Q: The target is ribosome-binding factor A from Candidatus Marinimicrobia.

Target sequence: MQQNKRQRQIASEIKHKLGEYFIREGKTLTGDSLVSVARVEMSPDLQYANIYISIYPDTDEGEGIFEKIRENIKQIRMFVARNIRLRLAPEIRIFKDESMEYADRINKILRDLGE

Starting binder: QRKKLIKALKKILKKTFIEAIKKEEEEDDEEIEEILSKILKKFEKIFKKPKSIKELKRAGLEFFHFVFKSILDEDQLEKFLKEVKKVLKQ

Here is the predicted structure of the unmutated complex.
Amino acid sequence: MQQNKRQRQIASEIKHKLGEYFIREGKTLTGDSLVSVARVEMSPDLQYANIYISIYPDTDEGEGIFEKIRENIKQIRMFVARNIRLRLAPEIRIFKDESMEYADRINKILRDLGE
Amino acid sequence: QRKKLIKALKKILKKTFIEAIKKEEEEDDEEIEEILSKILKKFEKIFKKPKSIKELKRAGLEFFHFVFKSILDEDQLEKFLKEVKKVLKQ
């Protein structure tokens, strides 16, 4: 389903704000790993947000961090409600980003460097 | 040298992060510095682990892609990664 302009604007705002949130919540929630928001998908009525997260480095400890983030979904929804300019906060769903696009991009750069 | 490379990567990280956050979020300097401080702590921990220059270059690209993917749009990210590539060439 293609997202309209309003959906894209809200998705981008959530992506940026949650990205900062995961940095600020630091060691308690993310340990020594870095957590980023890879993409956000809004429903057309803006009632749902599917949030895809990545954890770096990609290790077995990252699986534990992913589950910890999902256990804290209420805190994350409260943060979104406070920081995103919507009349009603969306329901949120947290998924792991399984995309390998970053790896392909990085491998290409390293090949160009003779690595 | 490993030390020179890490210093250059840290410099470009700080510059890019400050510029991106000020444009997008209009946050004050104190909030920007708080977030940057936490990113730099993670940078230092991650960059202690690589044993070779090749491993350091990969770690740097992965870290920067990961940090800036949520902050920069695709055109900005591609441009930034080209700058990182230039730093890694030396």
């Amino acid at each position: 389903m293609q997202q309209n302009k309003r959906q894209r604007q809200i998705a981008s705002e959530i992506k940026h704000k949650l990205g900062e949130y995961f940095i600020r919540e630091g060691k308690t929630l993310t340990g020594d790993s870095l957590v980023s928001v890879a993409r956000v998908e809004m429903s057309p009525d803006l009632q749902y947000a599917n949030i895809y997260i990545s954890i770096y480095p990609d290790t077995d400890e990252g699986e534990g961090i992913f589950e910890k983030i999902r256990e804290n979904i209420k805190q994350i929804r409260m943060f979104v409600a406070r920081n995103i300019r919507l009349r009603l906060a969306p329901e949120i769903r947290i998924f792991k980003d399984e995309s390998m696009e970053y790896a392909d991009r990085i491998n290409k750069i390293l090949r160009d460097l003779g690595e | 040298q490993r030390k020179k490379l890490i210093k250059a990567l840290k410099k470009i990280l700080k510059k890019t992060f400050i510029e991106a956050i000020k444009k997008e979020e209009e946050e004050d300097d104190e909030e920007i510095e708080e977030i940057l401080s936490k990113i730099l702590k993670k940078f230092e921990k991650i960059f202690k682990k690589p044993k070779s220059i090749k491993e350091l270059k990969r770690a740097g690209l992965e870290f920067f892609h990961f940090v800036f993917k949520s902050i920069l749009d695709e055109d900005q990210l591609e441009k930034f990664l080209k700058e990182v590539k230039k730093v890694l060439k030396q």

All structures and binding effects here are computed rather than measured.

The first trial is E27L. This binder loop glutamate forms a salt bridge with target K17 but lies near the target's similarly charged E20. What happens?

A: Computed binding is about unchanged, so the parent stays. Leucine only grazes target E20 and R24. Losing an attraction and a repulsion together may even out.

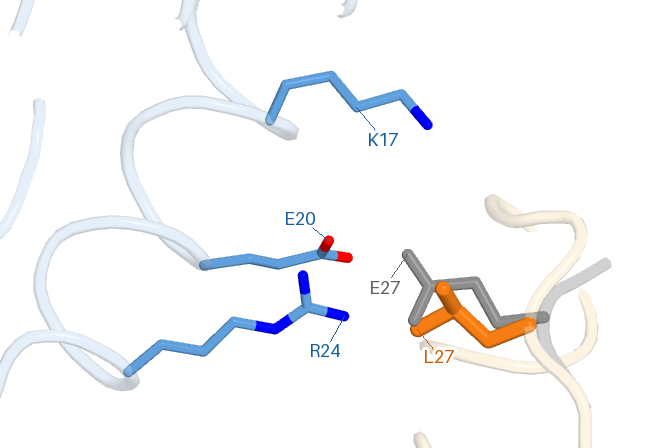
E27L near target K17, E20 and R24, with the old side chain gray, the new one orange and target residues blue. The close-ups each come from a single predicted structure, whose polar contacts are dashed; the text goes by what most predictions agree on, which may be fewer bonds.

Q: Binder K38, in helix 2, rests against target I23 and R24 and hydrogen-bonds to the R24 backbone. What does K38Y do?

A: It ranks level with the parent and is not kept. Tyrosine lies against target G26, K27 and L34 instead, while binder K42 loses its hydrogen bond to target T30. This looks like an even exchange of contacts.

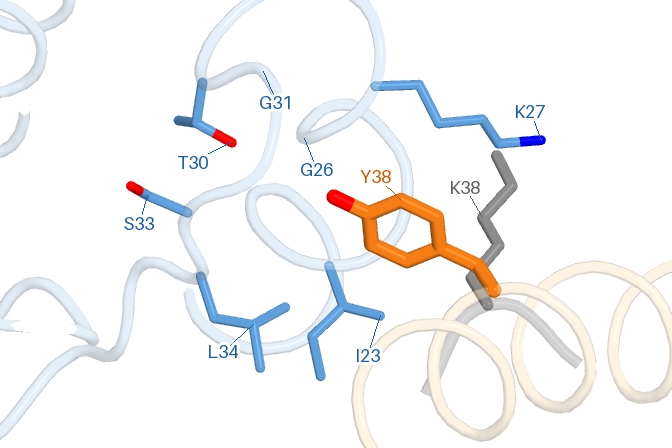
K38Y with target residues including I23, G26, K27 and L34.

Q: And K38E, reversing the charge of that lysine beside target I23 and R24?

A: This replacement is expected to enhance affinity, and it enters the parent. Glutamate settles against target K27, and elsewhere binder E78 gains a salt bridge with target R105. Tyrosine also removes the positive charge, without benefit, so the gain probably comes from placing an acid near K27.

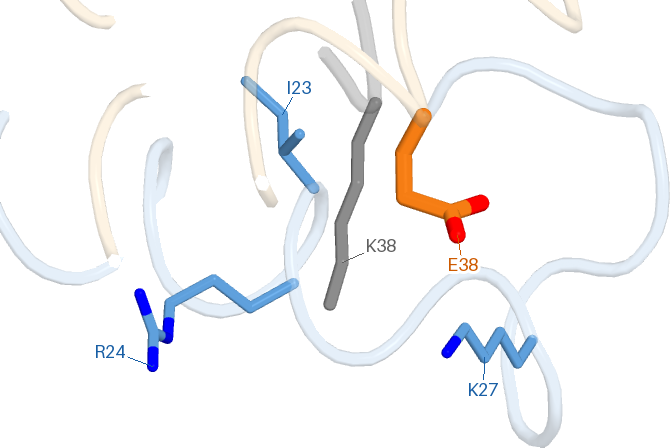
K38E beside target I23, R24 and K27.

Q: In helix 3, binder K57 touches target E115 and forms a salt bridge with it. How does K57Y fare?

A: Computed binding goes down sharply, so lysine stays. Tyrosine gives up the salt bridge and only brushes target L110 and L113, which seems poor compensation for the charge pair.

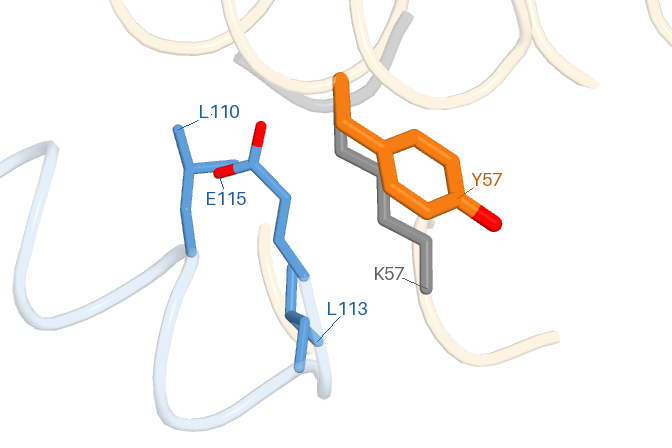
K57Y with target L110, L113 and E115.

Q: What about E27M? In this parent, binder E27 sits near the negative charge of target E20.

A: It is predicted to be harmless but no help, and is set aside. Like leucine, methionine makes only glancing contact with target E20 and R24, suggesting there is little here for a hydrophobic side chain to grip.

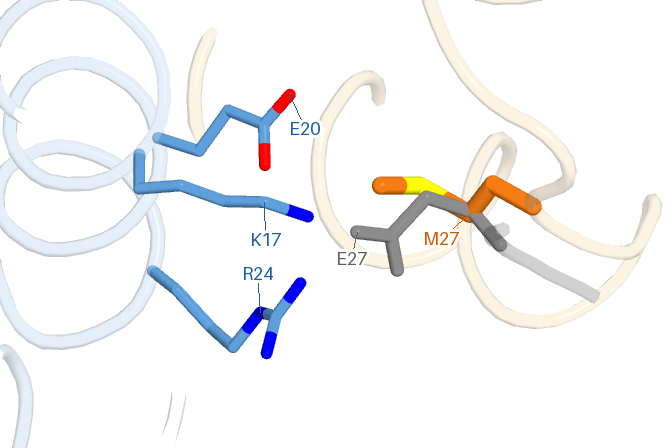
E27M near target K17, E20 and R24.

Q: Binder L61, in helix 3, nestles against target I106, I109 and L110. What comes of L61F?

A: The design ranks lower, and leucine is retained. Phenylalanine keeps those partners and also reaches target L113, so the contacts alone don't explain the drop. The larger, rigid ring may fit this helical surface less comfortably.

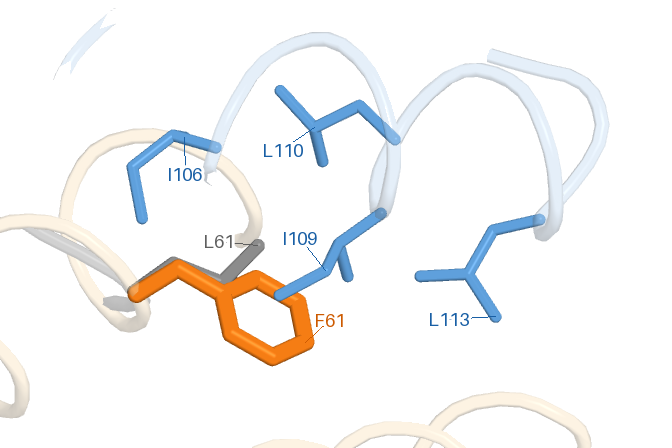
L61F among target I106, I109, L110 and L113.

Q: Binder L88, in helix 4, leans on target L113. What is the prediction for L88Q?

A: It is predicted to be very harmful and is discarded. The complex cannot be modelled reliably, so the new contacts are unknown. A polar amide plausibly disrupts hydrophobic packing against the target or within the binder itself.

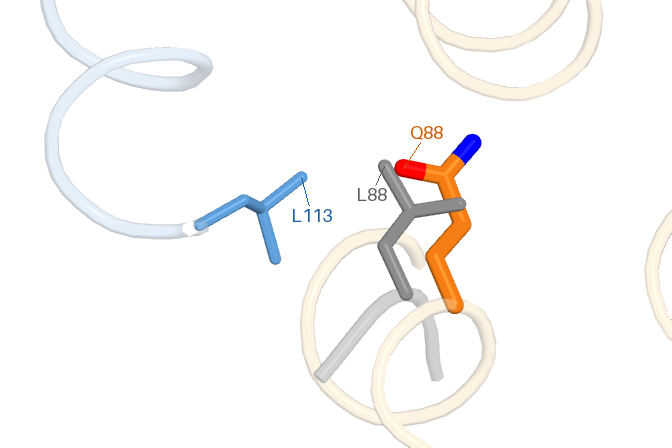
L88Q with target L113.

Q: Binder K54, in helix 3, lies against target E115. Does K54R change anything?

A: The ranking hardly moves, and the parent stands. Arginine keeps that contact and adds a hydrogen bond to the E115 backbone, while binder H65 loses one to target R105. Either positive side chain appears to serve.

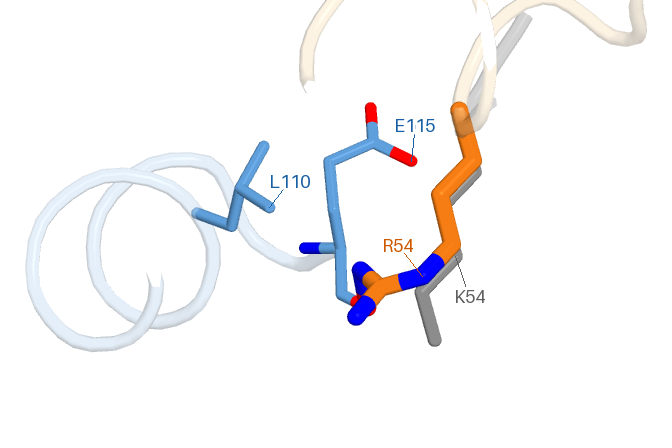
K54R near target L110 and E115.

Q: How about L61Y, replacing the leucine that meets target I106, I109 and L110?

A: It is expected to reduce affinity greatly, so L61 remains. No dependable bound arrangement emerges. Given the phenylalanine result, ring bulk is a likely problem, perhaps compounded by bringing a hydroxyl into a hydrophobic patch.

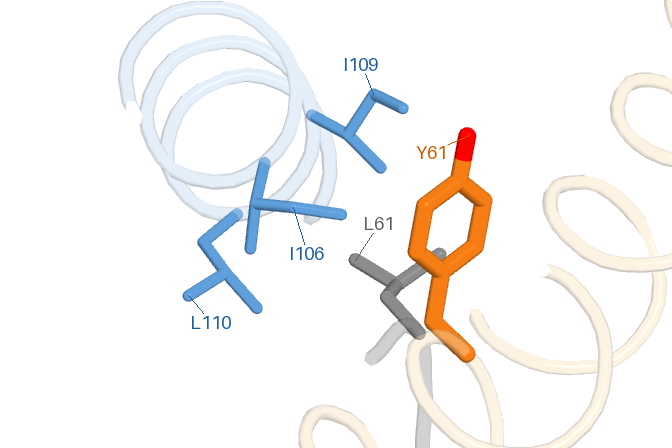
L61Y with target I106, I109 and L110.

Q: Binder L77, in helix 4, only skims target R105. What does L77D bring?

A: Computed binding holds steady, and the replacement is not adopted. Aspartate forms a salt bridge with R105, but binder E74 and E78 lose theirs. The arginine seems simply to change partners.

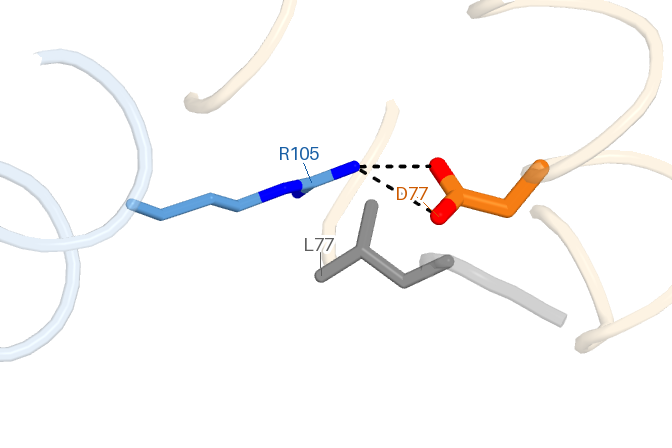
L77D beside target R105.

Q: E26D shortens a binder loop glutamate that has a salt bridge to target K17. How does it rank?

A: About the same, leaving the parent in place. Aspartate has no lasting contact with the target, which suggests that this salt bridge contributes little.

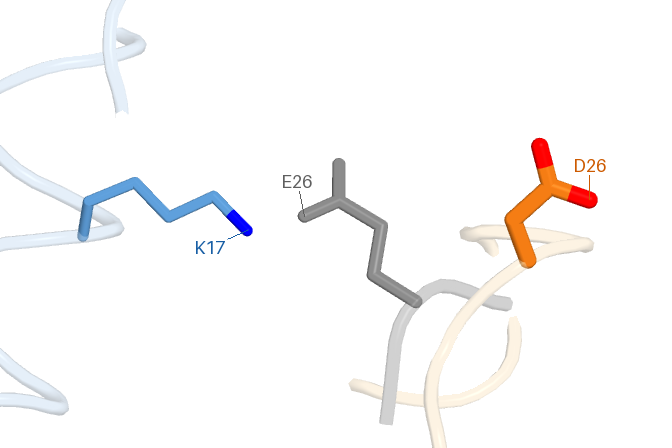
E26D with target K17.

Q: Binder I71, also in a loop, makes faint contact with target H16. What happens with I71F?

A: Computed binding goes up, and I71F joins K38E in the parent. The ring lies along a target helix, against H16, G19, E20 and I23. Glycine has no side chain, so G19 probably leaves a hollow that phenylalanine can cover better than isoleucine. Binder E25 also gains a hydrogen bond to target H16.

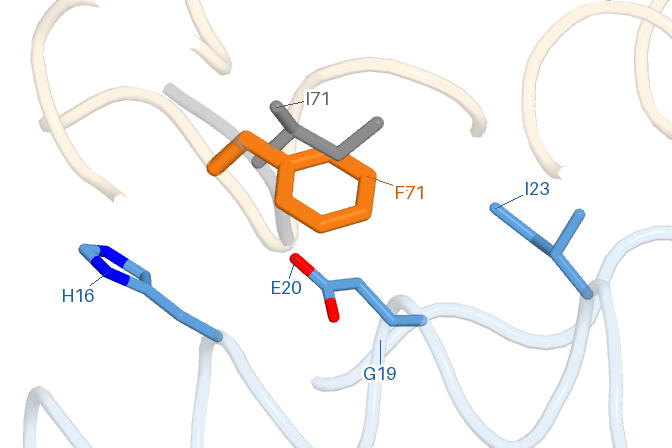
I71F with target H16, G19, E20 and I23.

Q: What does L88I do to the binder's contact with target L113?

A: The replacement is predicted to be harmless, though it isn't carried forward. Isoleucine still meets L113. Set beside the glutamine result, this suggests that hydrophobic character matters more here than exact branching.

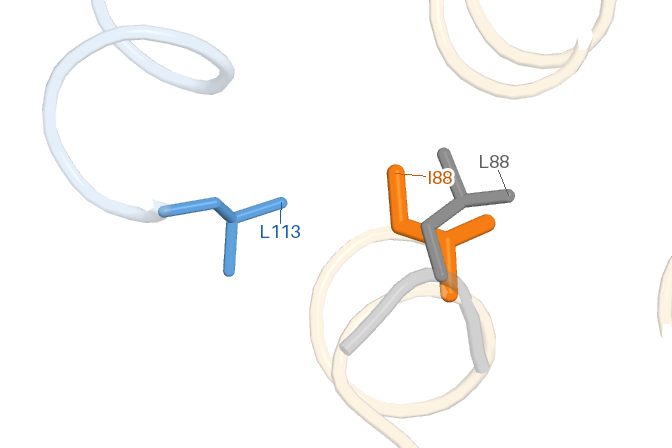
L88I beside target L113.

Q: Binder loop residue E25 now hydrogen-bonds to target H16 and sits near target E20. What about E25D?

A: It ranks alongside the parent, which is retained. The shorter acid loses the hydrogen bond and remains close to E20, so that bond appears dispensable.

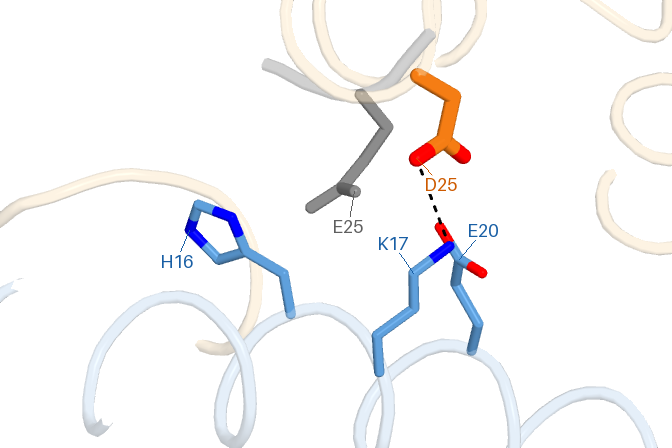
E25D near target H16, K17 and E20.

Q: Binder S70, in a loop, hydrogen-bonds to the backbone of target V37. How does S70Q turn out?

A: No real change in affinity is expected, and serine stays. Glutamine keeps that bond, touches target S36 and bonds through its own backbone to target H16. Binder F71 loses contact with target G19, however, which may offset the additions.

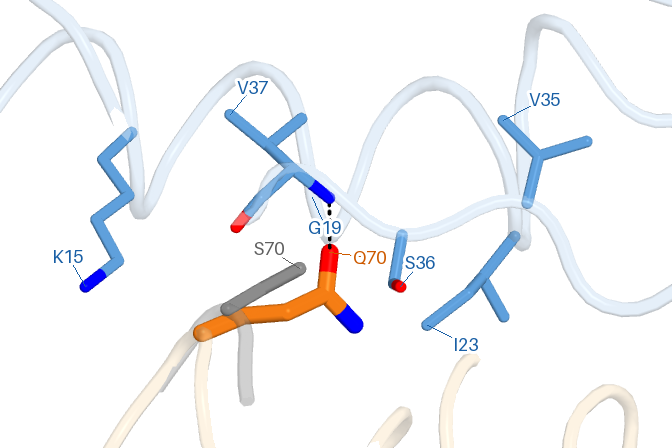
S70Q with target residues including G19, S36 and V37.

Q: And S70D, at the same serine bonded to target V37?

A: That one is predicted to be harmful and is dropped. Aspartate makes much the same contacts as glutamine, adding a hydrogen bond to target S36 and contact with target G19. Binder F71 loses G19 in both variants, so the likelier cause is the cost of partly burying a charge with no positive partner.

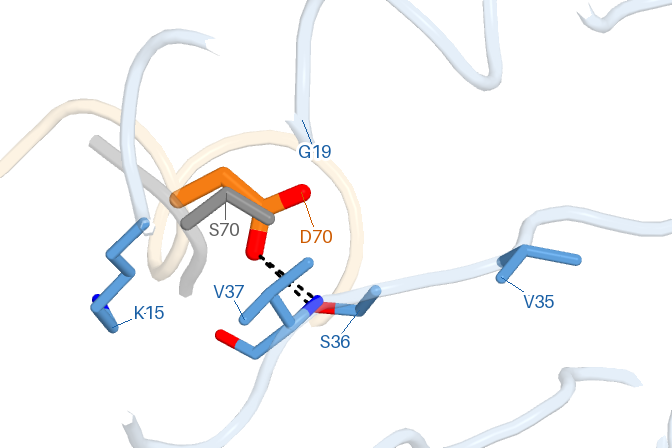
S70D with target residues including G19, S36 and V37.

Q: Binder K69, in helix 3, touches target A38, and its backbone hydrogen-bonds to target K15. What follows from K69Q?

A: The design ranks higher and becomes the parent. Glutamine preserves those contacts, rests against target V37 and hydrogen-bonds to target S36 and S54. A neutral amide can both donate and accept hydrogen bonds, which probably suits these strand serines better than a charged amine does.

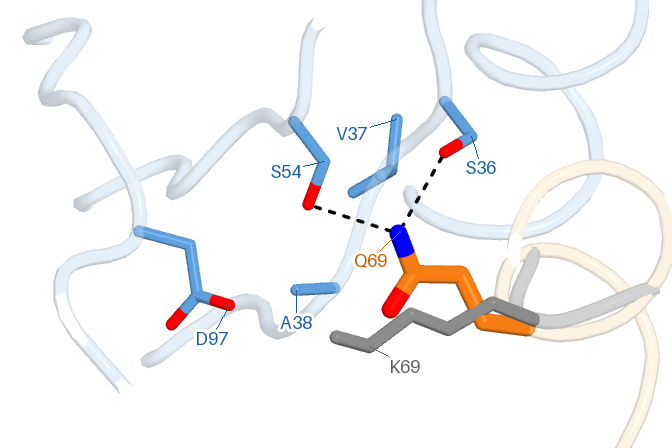
K69Q with target S36, V37, A38, S54 and D97.

Q: In this parent, binder E27 pairs with target K17 and lies near target E20. What does E27H do?

A: Computed binding stays where it is, and so does the parent. Histidine touches E20 and hydrogen-bonds to it, but gives up the K17 salt bridge. As with leucine and methionine, the position seems tolerant.

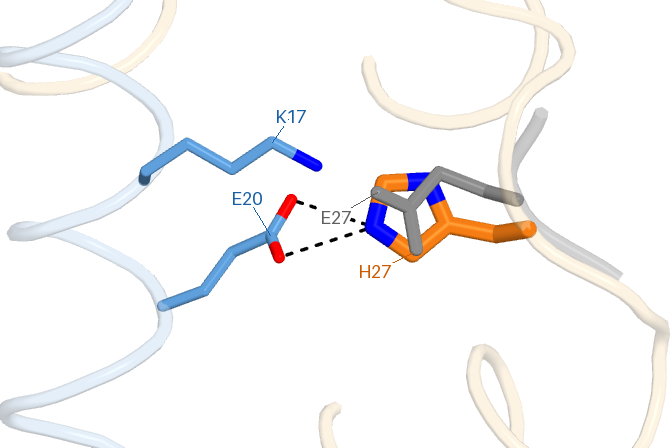
E27H near target K17 and E20.

Q: Binder A20, in helix 1, has no persistent contact with the target. What is expected of A20E?

A: It is predicted to be neutral and is not taken up. The new glutamate doesn't engage the target either, which likely explains the lack of effect.

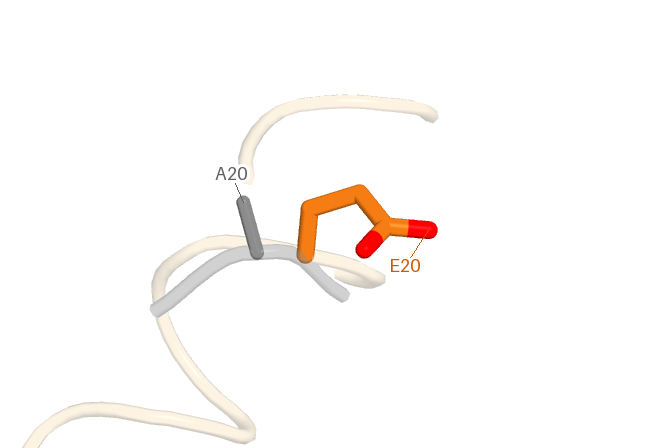
A20E on the binder, with no target residue close enough to draw.

Q: Which design is best overall?

A: The one carrying K38E/K69Q/I71F, which ranks far higher than the starting binder and has a confidently predicted interface.

Its sequence: QRKKLIKALKKILKKTFIEAIKKEEEEDDEEIEEILSEILKKFEKIFKKPKSIKELKRAGLEFFHFVFQSFLDEDQLEKFLKEVKKVLKQ

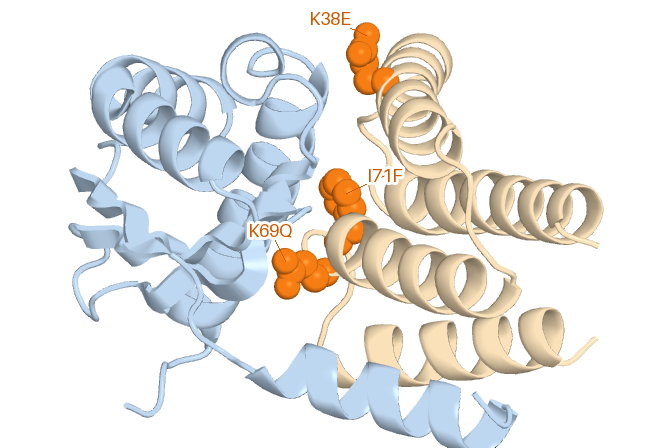
The whole final complex, with the target pale blue, the binder pale orange and the K38E/K69Q/I71F side chains as orange spheres.

Q: What does this target want from a binder?

A: The predictions favor an acid at binder position 38 near target K27, a neutral amide at 69 to hydrogen-bond with target S36 and S54, and an aromatic ring at 71 over target G19. Toward the target's C-terminus, they favor a positive residue at binder position 57 for target E115, leucine at 61 against target I106, I109 and L110, and an aliphatic side chain at 88 against target L113. Binder K42, E62 and F66 also sit in the modelled interface, around target L34 and Y56, though no trial tests them.

The predictions argue against aromatic rings at binder position 61, a polar residue such as glutamine at 88, an acid at 70, and trading the salt bridge at 57 for tyrosine. The binder loop from 25 to 27 tolerates every replacement tried without gaining from any. An added contact often brings no computed benefit when it displaces another, so each replacement is best judged together with what its neighbours lose.